Interviewer: The target is a ketosteroid isomerase homolog from Ekhidna: MRITLTILMLALFTGLKAQDKEVAAIKSQVVKFSKYLMNDEREEVVNMYTEDAKIFPGDTDILEGDDLSNYWNPSGDRSWKTTYHKVTPIEIKVLGNEAYDYGYYEGISSNGDQSSNWRGKYVIVWRKEQGEWKIYLDIWNRIVEED

The starting minibinder is: DDDDDDRGGGGDDDDEDDDDRKRRAREDKLVVAFGRIIDFLDDILEDNDDLSDEDRQRIENLKKKLYKAAIDMFKKSKNSFMRWFARRLKKELQ

Here is the predicted structure of the unmutated complex.
Amino acid sequence: MRITLTILMLALFTGLKAQDKEVAAIKSQVVKFSKYLMNDEREEVVNMYTEDAKIFPGDTDILEGDDLSNYWNPSGDRSWKTTYHKVTPIEIKVLGNEAYDYGYYEGISSNGDQSSNWRGKYVIVWRKEQGEWKIYLDIWNRIVEED
Amino acid sequence: DDDDDDRGGGGDDDDEDDDDRKRRAREDKLVVAFGRIIDFLDDILEDNDDLSDEDRQRIENLKKKLYKAAIDMFKKSKNSFMRWFARRLKKELQ
């Protein structure tokens, strides 16, 4: 009886530590996403998505494949750059090799002379592939401010 | 026109006058600078296992002072993003 309960309690404890480790890994990917945007490393942003990922931008269809890639990494020179980006998760829940994550994002973009700030809310479904957490589903809604 | 849209970004401030636009741009630059300074201090804390408890506390105290300065600077801004940013910083200090 005590040996069986001890084994069960130890298994529960190791499961809780595994959950914390995976949550920390996802938080690290969240920070990396923002850093890639701020460094204009758009190929790396695309690489954070799974091959079969889908994104749900406002005011457009669901994008995947080349359309997803072109959304984050359009061809040609861009005058507007993201100079500040931060994602603030509210809850991350790991369920095996999948996880859900929702929270807020905020950012500032600039073309040198002009500046724009924005924020919104998101939900991400993560999938762990070959030891790395990648974004499978990504939906967001901008919060429109009135001043 | 072809504004960059990073996850719901983009300008829509058609009725903003020039003085307000310049103030927003200056405030945005201050937020960017704040973010870079905080990231630098966080990197020091994360990358240097050899820091003494005293030096770690000095860095944490500097971060708190920077947070407070940013909060005080933006909490009464005419721009709602800046007021929200100040509230978010205040929540993080708690």

Designer: All structures and binding outcomes here are computed, not measured.

Interviewer: What happens with D2→W and R88→K on the binder?

Designer: Predicted binding is about level, so the start remains the running best. Loop residue D2 grazes target W80, and tryptophan finds no lasting contact. In helix 3, lysine loses arginine's hydrogen bond to target Y84 but keeps the salt bridge to E106, which may be enough.

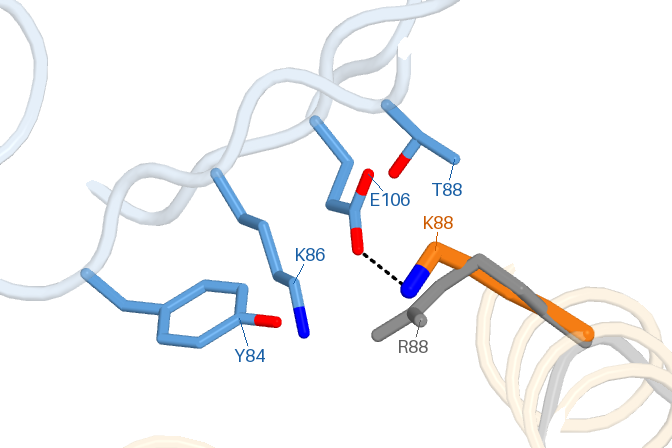
R88→K beside target Y84, K86 and E106, with the old side chain gray, the new orange and target residues blue. In every panel, a dashed line is a polar contact in that particular model; a bond that most other predictions lack is treated as absent in the text.

Interviewer: And D4→M with F85→E?

Designer: The variant scores about the same and is not kept. Loop position 4 only skims the target either way. In helix 3, E85 gains a hydrogen bond to target Y84 but sits near the negative E106, so the effects may cancel.

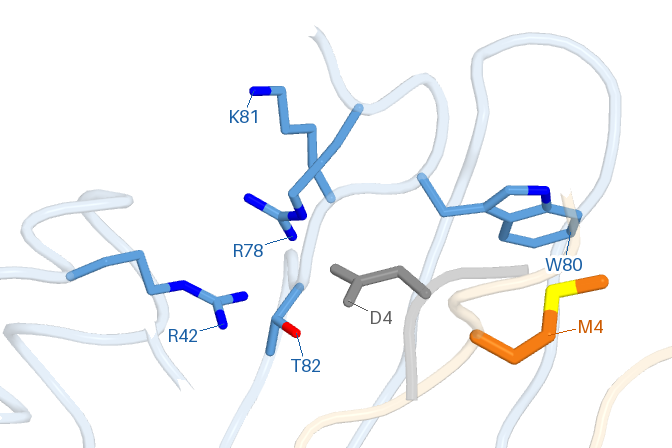
D4→M near target R78, W80 and T82.

Interviewer: How about G10→D with F85→Y?

Designer: Predicted binding is weaker. Loop position 10 keeps its backbone hydrogen bond to target R142, and tyrosine rests against target Y84 and E106, which phenylalanine only brushes. These contacts don't explain the decline.

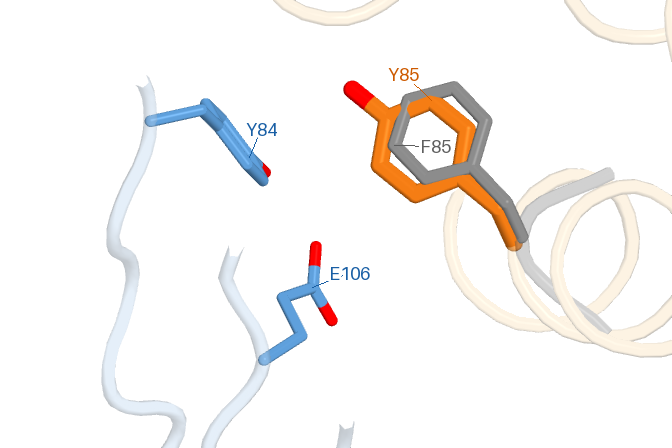
F85→Y beside target Y84 and E106.

Interviewer: What do R24→Q and D28→Y do in helix 1?

Designer: The variant scores far below the running best and cannot be placed reliably on the target. In the start, R24 hydrogen-bonds to the backbone of target S115, while D28 lies against I108 and hydrogen-bonds to S115 and N117. Tyrosine may be too bulky there.

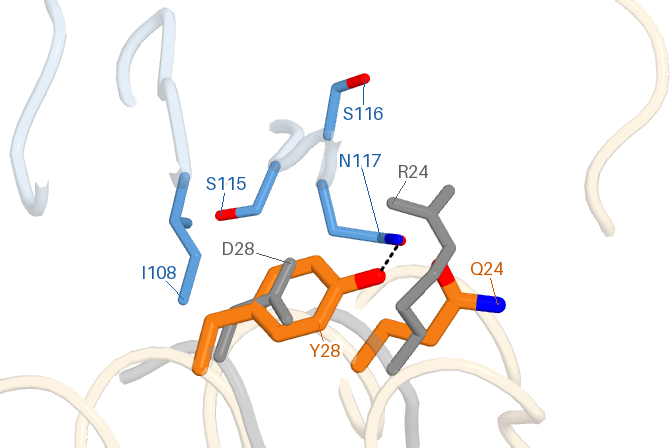
D28→Y and R24→Q near target I108, S115 and N117.

Interviewer: What about D43→Q with F81→S?

Designer: They are predicted to diminish binding sharply, leaving no trustworthy pose. D43 in helix 1 hardly reaches target K35, whereas F81 in helix 3 nestles among target I108, N117, W118 and R119. Losing that ring is the likelier cause, though it isn't isolated.

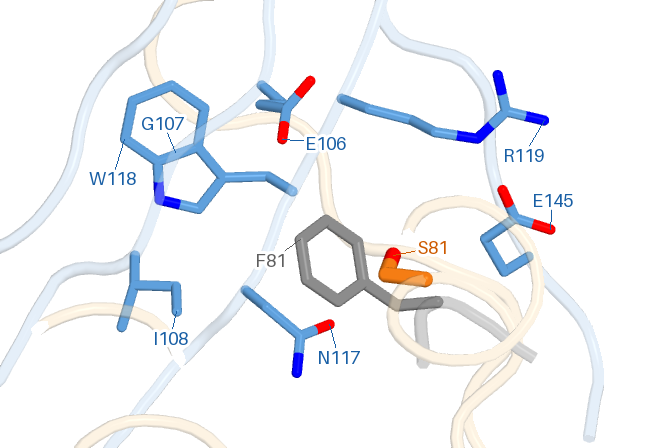
F81→S, overlaid on the earlier pose, near target I108, N117, W118 and R119.

Interviewer: Suppose R24→Q is paired with V32→I.

Designer: Predicted binding hardly changes, and the start stays. The binder shifts, Q24 loses the bond to target S115, and I32 in helix 1 keeps target I108 but leaves T83. Since Q24 is tolerated here, D28→Y probably drove the earlier drop.

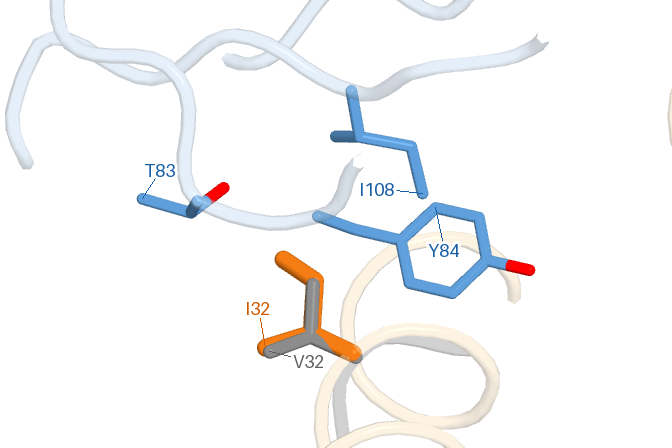
V32→I beside target T83, Y84 and I108.

Interviewer: And D28→N with W84→Y?

Designer: Predicted binding is stronger, making this the running best. Asparagine keeps aspartate's size and its hydrogen bonds to target S115 and N117, without the charge. In helix 3, the binder's new Y84 stays against target R119 but leaves E106. Shedding a charge may suit this acidic target, but either swap could be responsible.

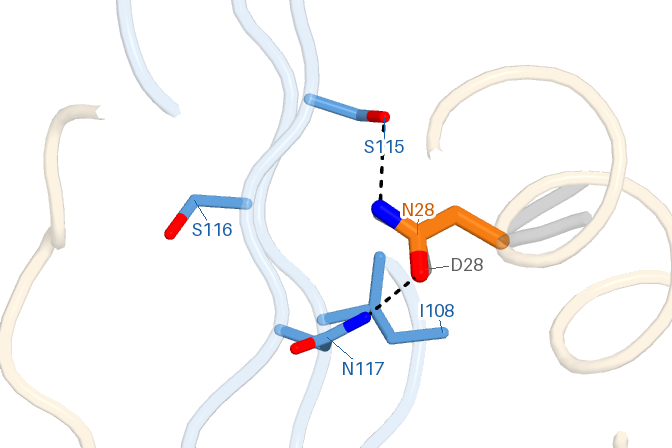
D28→N beside target I108, S115 and N117.

Interviewer: What comes of the loop swaps D12→V and N79→F?

Designer: They are expected to help, and both join the running best. D12 only grazes target S116, while valine settles against target W80 and Q114 as the pose shifts. Phenylalanine trades a hydrogen bond to target D147 for contact through its ring. Added nonpolar contact plausibly contributes, though the credit can't be divided.

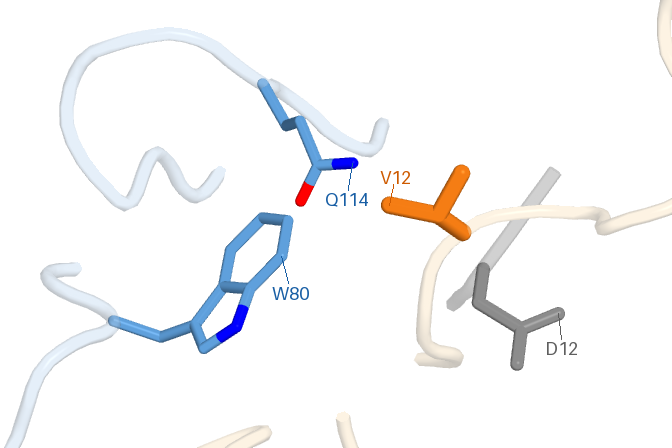
D12→V beside target W80 and Q114.

Interviewer: How do A25→Q and F79→L fare?

Designer: They score below the running best. In helix 1, alanine just brushes target S115, while glutamine reaches Q114 and hydrogen-bonds to the D113 backbone. Leucine still touches target D147. Binder R7 loses contact with target W72, but the cause of the decline is unclear.

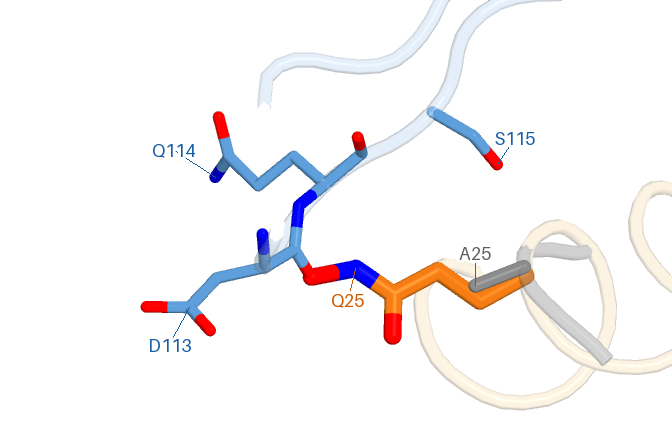
A25→Q beside target D113, Q114 and S115.

Interviewer: What about D4→S with F81→R?

Designer: Predicted binding is much weaker, with no dependable pose. D4 is peripheral, but arginine replaces the ring lying against target I108 and W118 with a positive charge near R119. Both variants lacking F81 fall steeply, suggesting this patch needs its hydrophobic bulk.

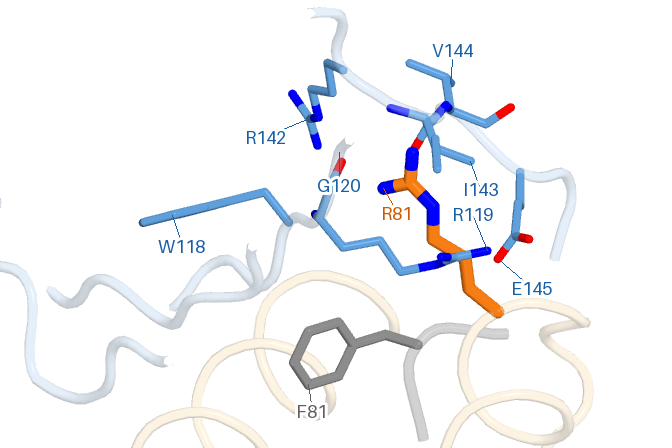
F81→R, overlaid on the earlier pose, near target W118, R119 and R142.

Interviewer: And D1→S with S80→K?

Designer: The pair is expected to hurt. Position 1 loses only faint contacts. S80 in helix 3 hydrogen-bonds to target E145 and D147, and lysine gives up those bonds for one to the E146 backbone. Despite the acidic surroundings, a short hydroxyl seems to fit better than a long positive side chain.

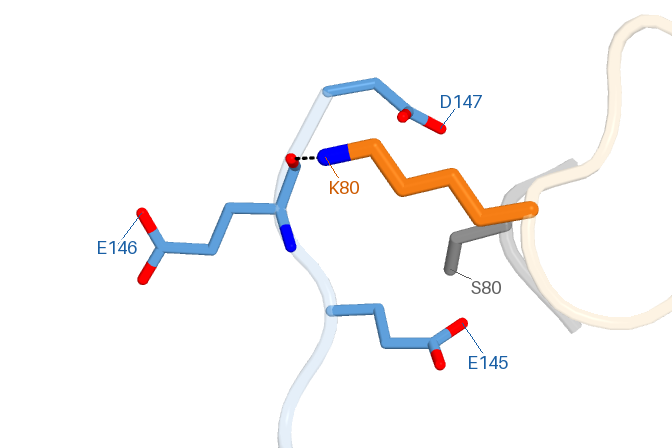
S80→K beside target E145, E146 and D147.

Interviewer: What happens with R7→E and F79→S?

Designer: Predicted binding is roughly unchanged, and neither is kept. Loop residue R7 lies against target F33, W72, Y105 and W140 and forms a salt bridge with D138. In a shifted pose, glutamate merely skims W118, and S79 leaves target D147. The contacts don't explain why such losses cost so little.

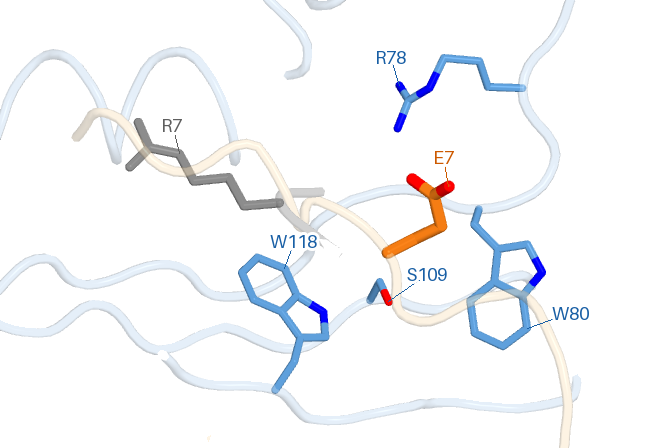
R7→E near target R78, W80 and W118, with the old binder overlaid on the new pose.

Interviewer: How about L30→I and I37→V in helix 1?

Designer: They are predicted to boost binding, giving a new running best. Neither position holds a lasting target contact before or after. The helix might sit differently within the binder, but that is conjecture.

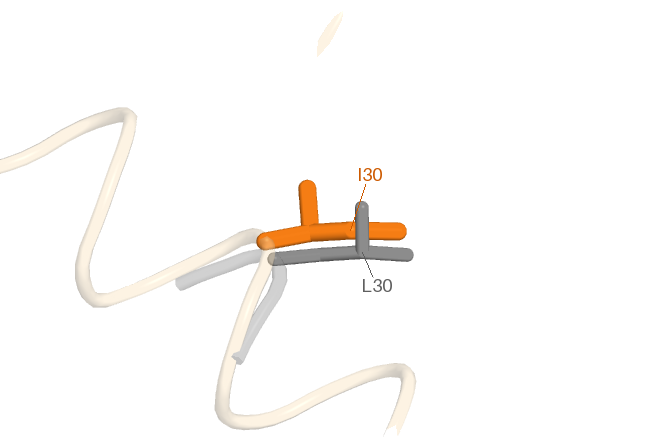
L30→I, with no target residue close enough to draw.

Interviewer: And D6→G with V31→I?

Designer: The variant scores level with the running best, which stays. Glycine gives up loop residue D6's salt bridge to target R42 and hydrogen bond to T82, so these appear dispensable. In helix 1, isoleucine covers target Y84 and I108 as valine does.

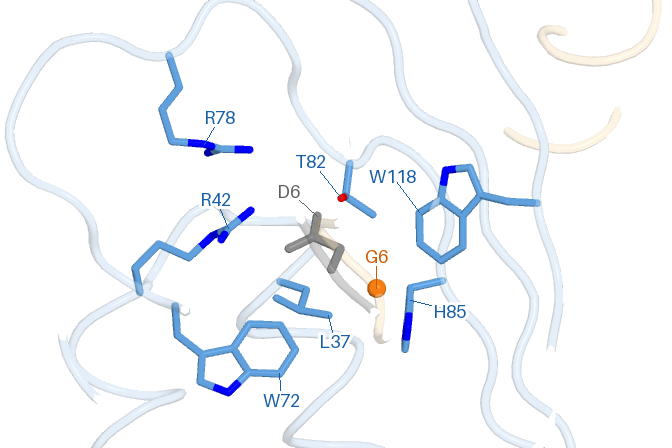
D6→G near target R42, W72, T82 and W118.

Interviewer: What do D3→E and A25→E do?

Designer: Predicted binding holds steady, so neither is adopted. The longer E3 in the loop reaches target W80, which D3 does not, and E25 only brushes target D113, Q114 and S115. Binder R24 trades its salt bridge with target D147 for a hydrogen bond to the S115 backbone, perhaps an even exchange.

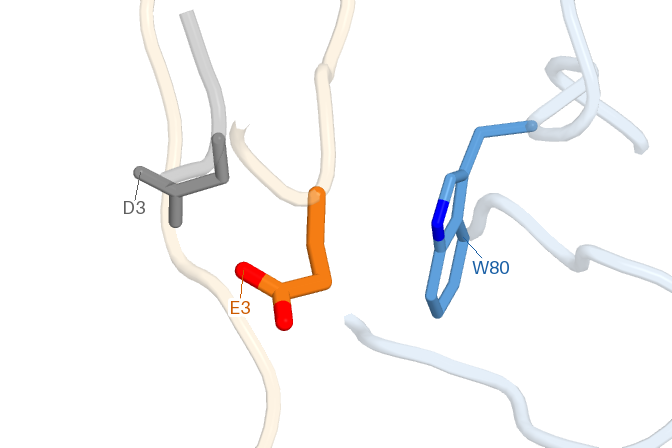
D3→E beside target W80, with the old binder overlaid on the new pose.

Interviewer: Suppose D6→G comes with V32→T.

Designer: The predicted effect is neutral, and the running best stands. Binder D5 takes over the salt bridge to target R42, which may cushion the loss of D6. Threonine gives up valine's contact with target I108 but hydrogen-bonds to T83.

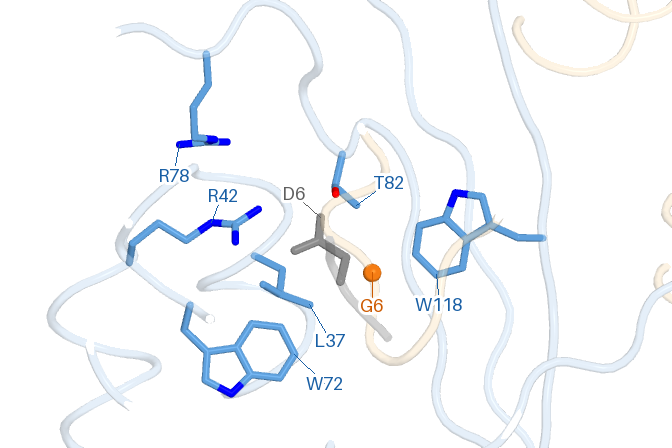
D6→G near target L37, R42, W72 and T82.

Interviewer: And S80→K with E92→R?

Designer: Predicted binding is far weaker, and no reliable pose emerges. Lysine again removes the serine that bonds to target E145 and D147. E92 in helix 3 lies loosely by target K86, which could repel arginine and may explain the steeper fall this time.

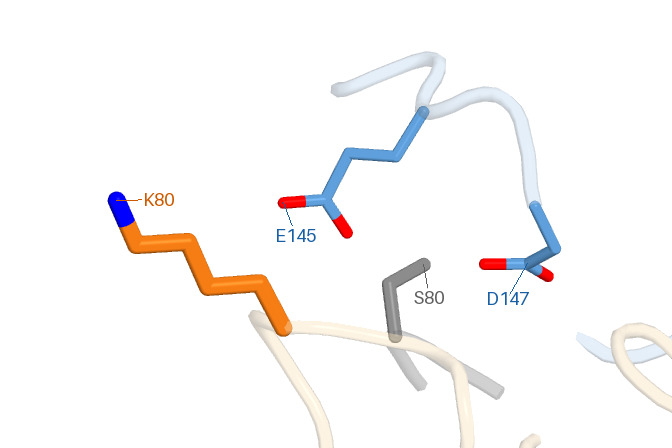
S80→K, overlaid on the earlier pose, beside target E145 and D147.

Interviewer: Which design comes out best overall?

Designer: The one carrying D12→V, D28→N, L30→I, I37→V, N79→F and W84→Y. It scores far above the start, with a confidently modelled interface: DDDDDDRGGGGVDDDEDDDDRKRRARENKIVVAFGRVIDFLDDILEDNDDLSDEDRQRIENLKKKLYKAAIDMFKKSKFSFMRYFARRLKKELQ

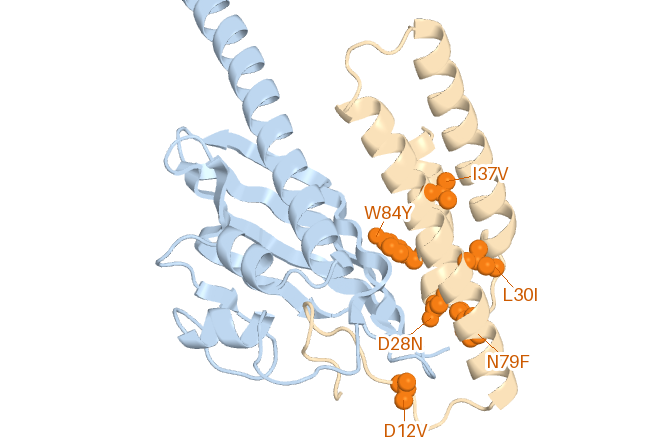
The final complex, with the target pale blue, the binder pale orange and side chains that differ from the start as orange spheres.

Interviewer: What does this target want from a binder?

Designer: The predictions favor phenylalanine at binder position 81 against target I108 and W118, and serine at 80 bonding to target E145 and D147. They favor a compact polar residue at 28 for target S115 and N117, and small hydrophobic residues at 31 and 12 for target Y84 and W80, respectively. The best design also has rings at 79 and 84, against target D147 and R119, and a positive charge at 88 facing target E106.

Binder D6 and R7 make extensive contacts yet appear replaceable, and positions 24 and 32 tolerate some change. The predictions argue against serine or arginine at 81, lysine at 80 and tyrosine at 28, though each appears only alongside another swap.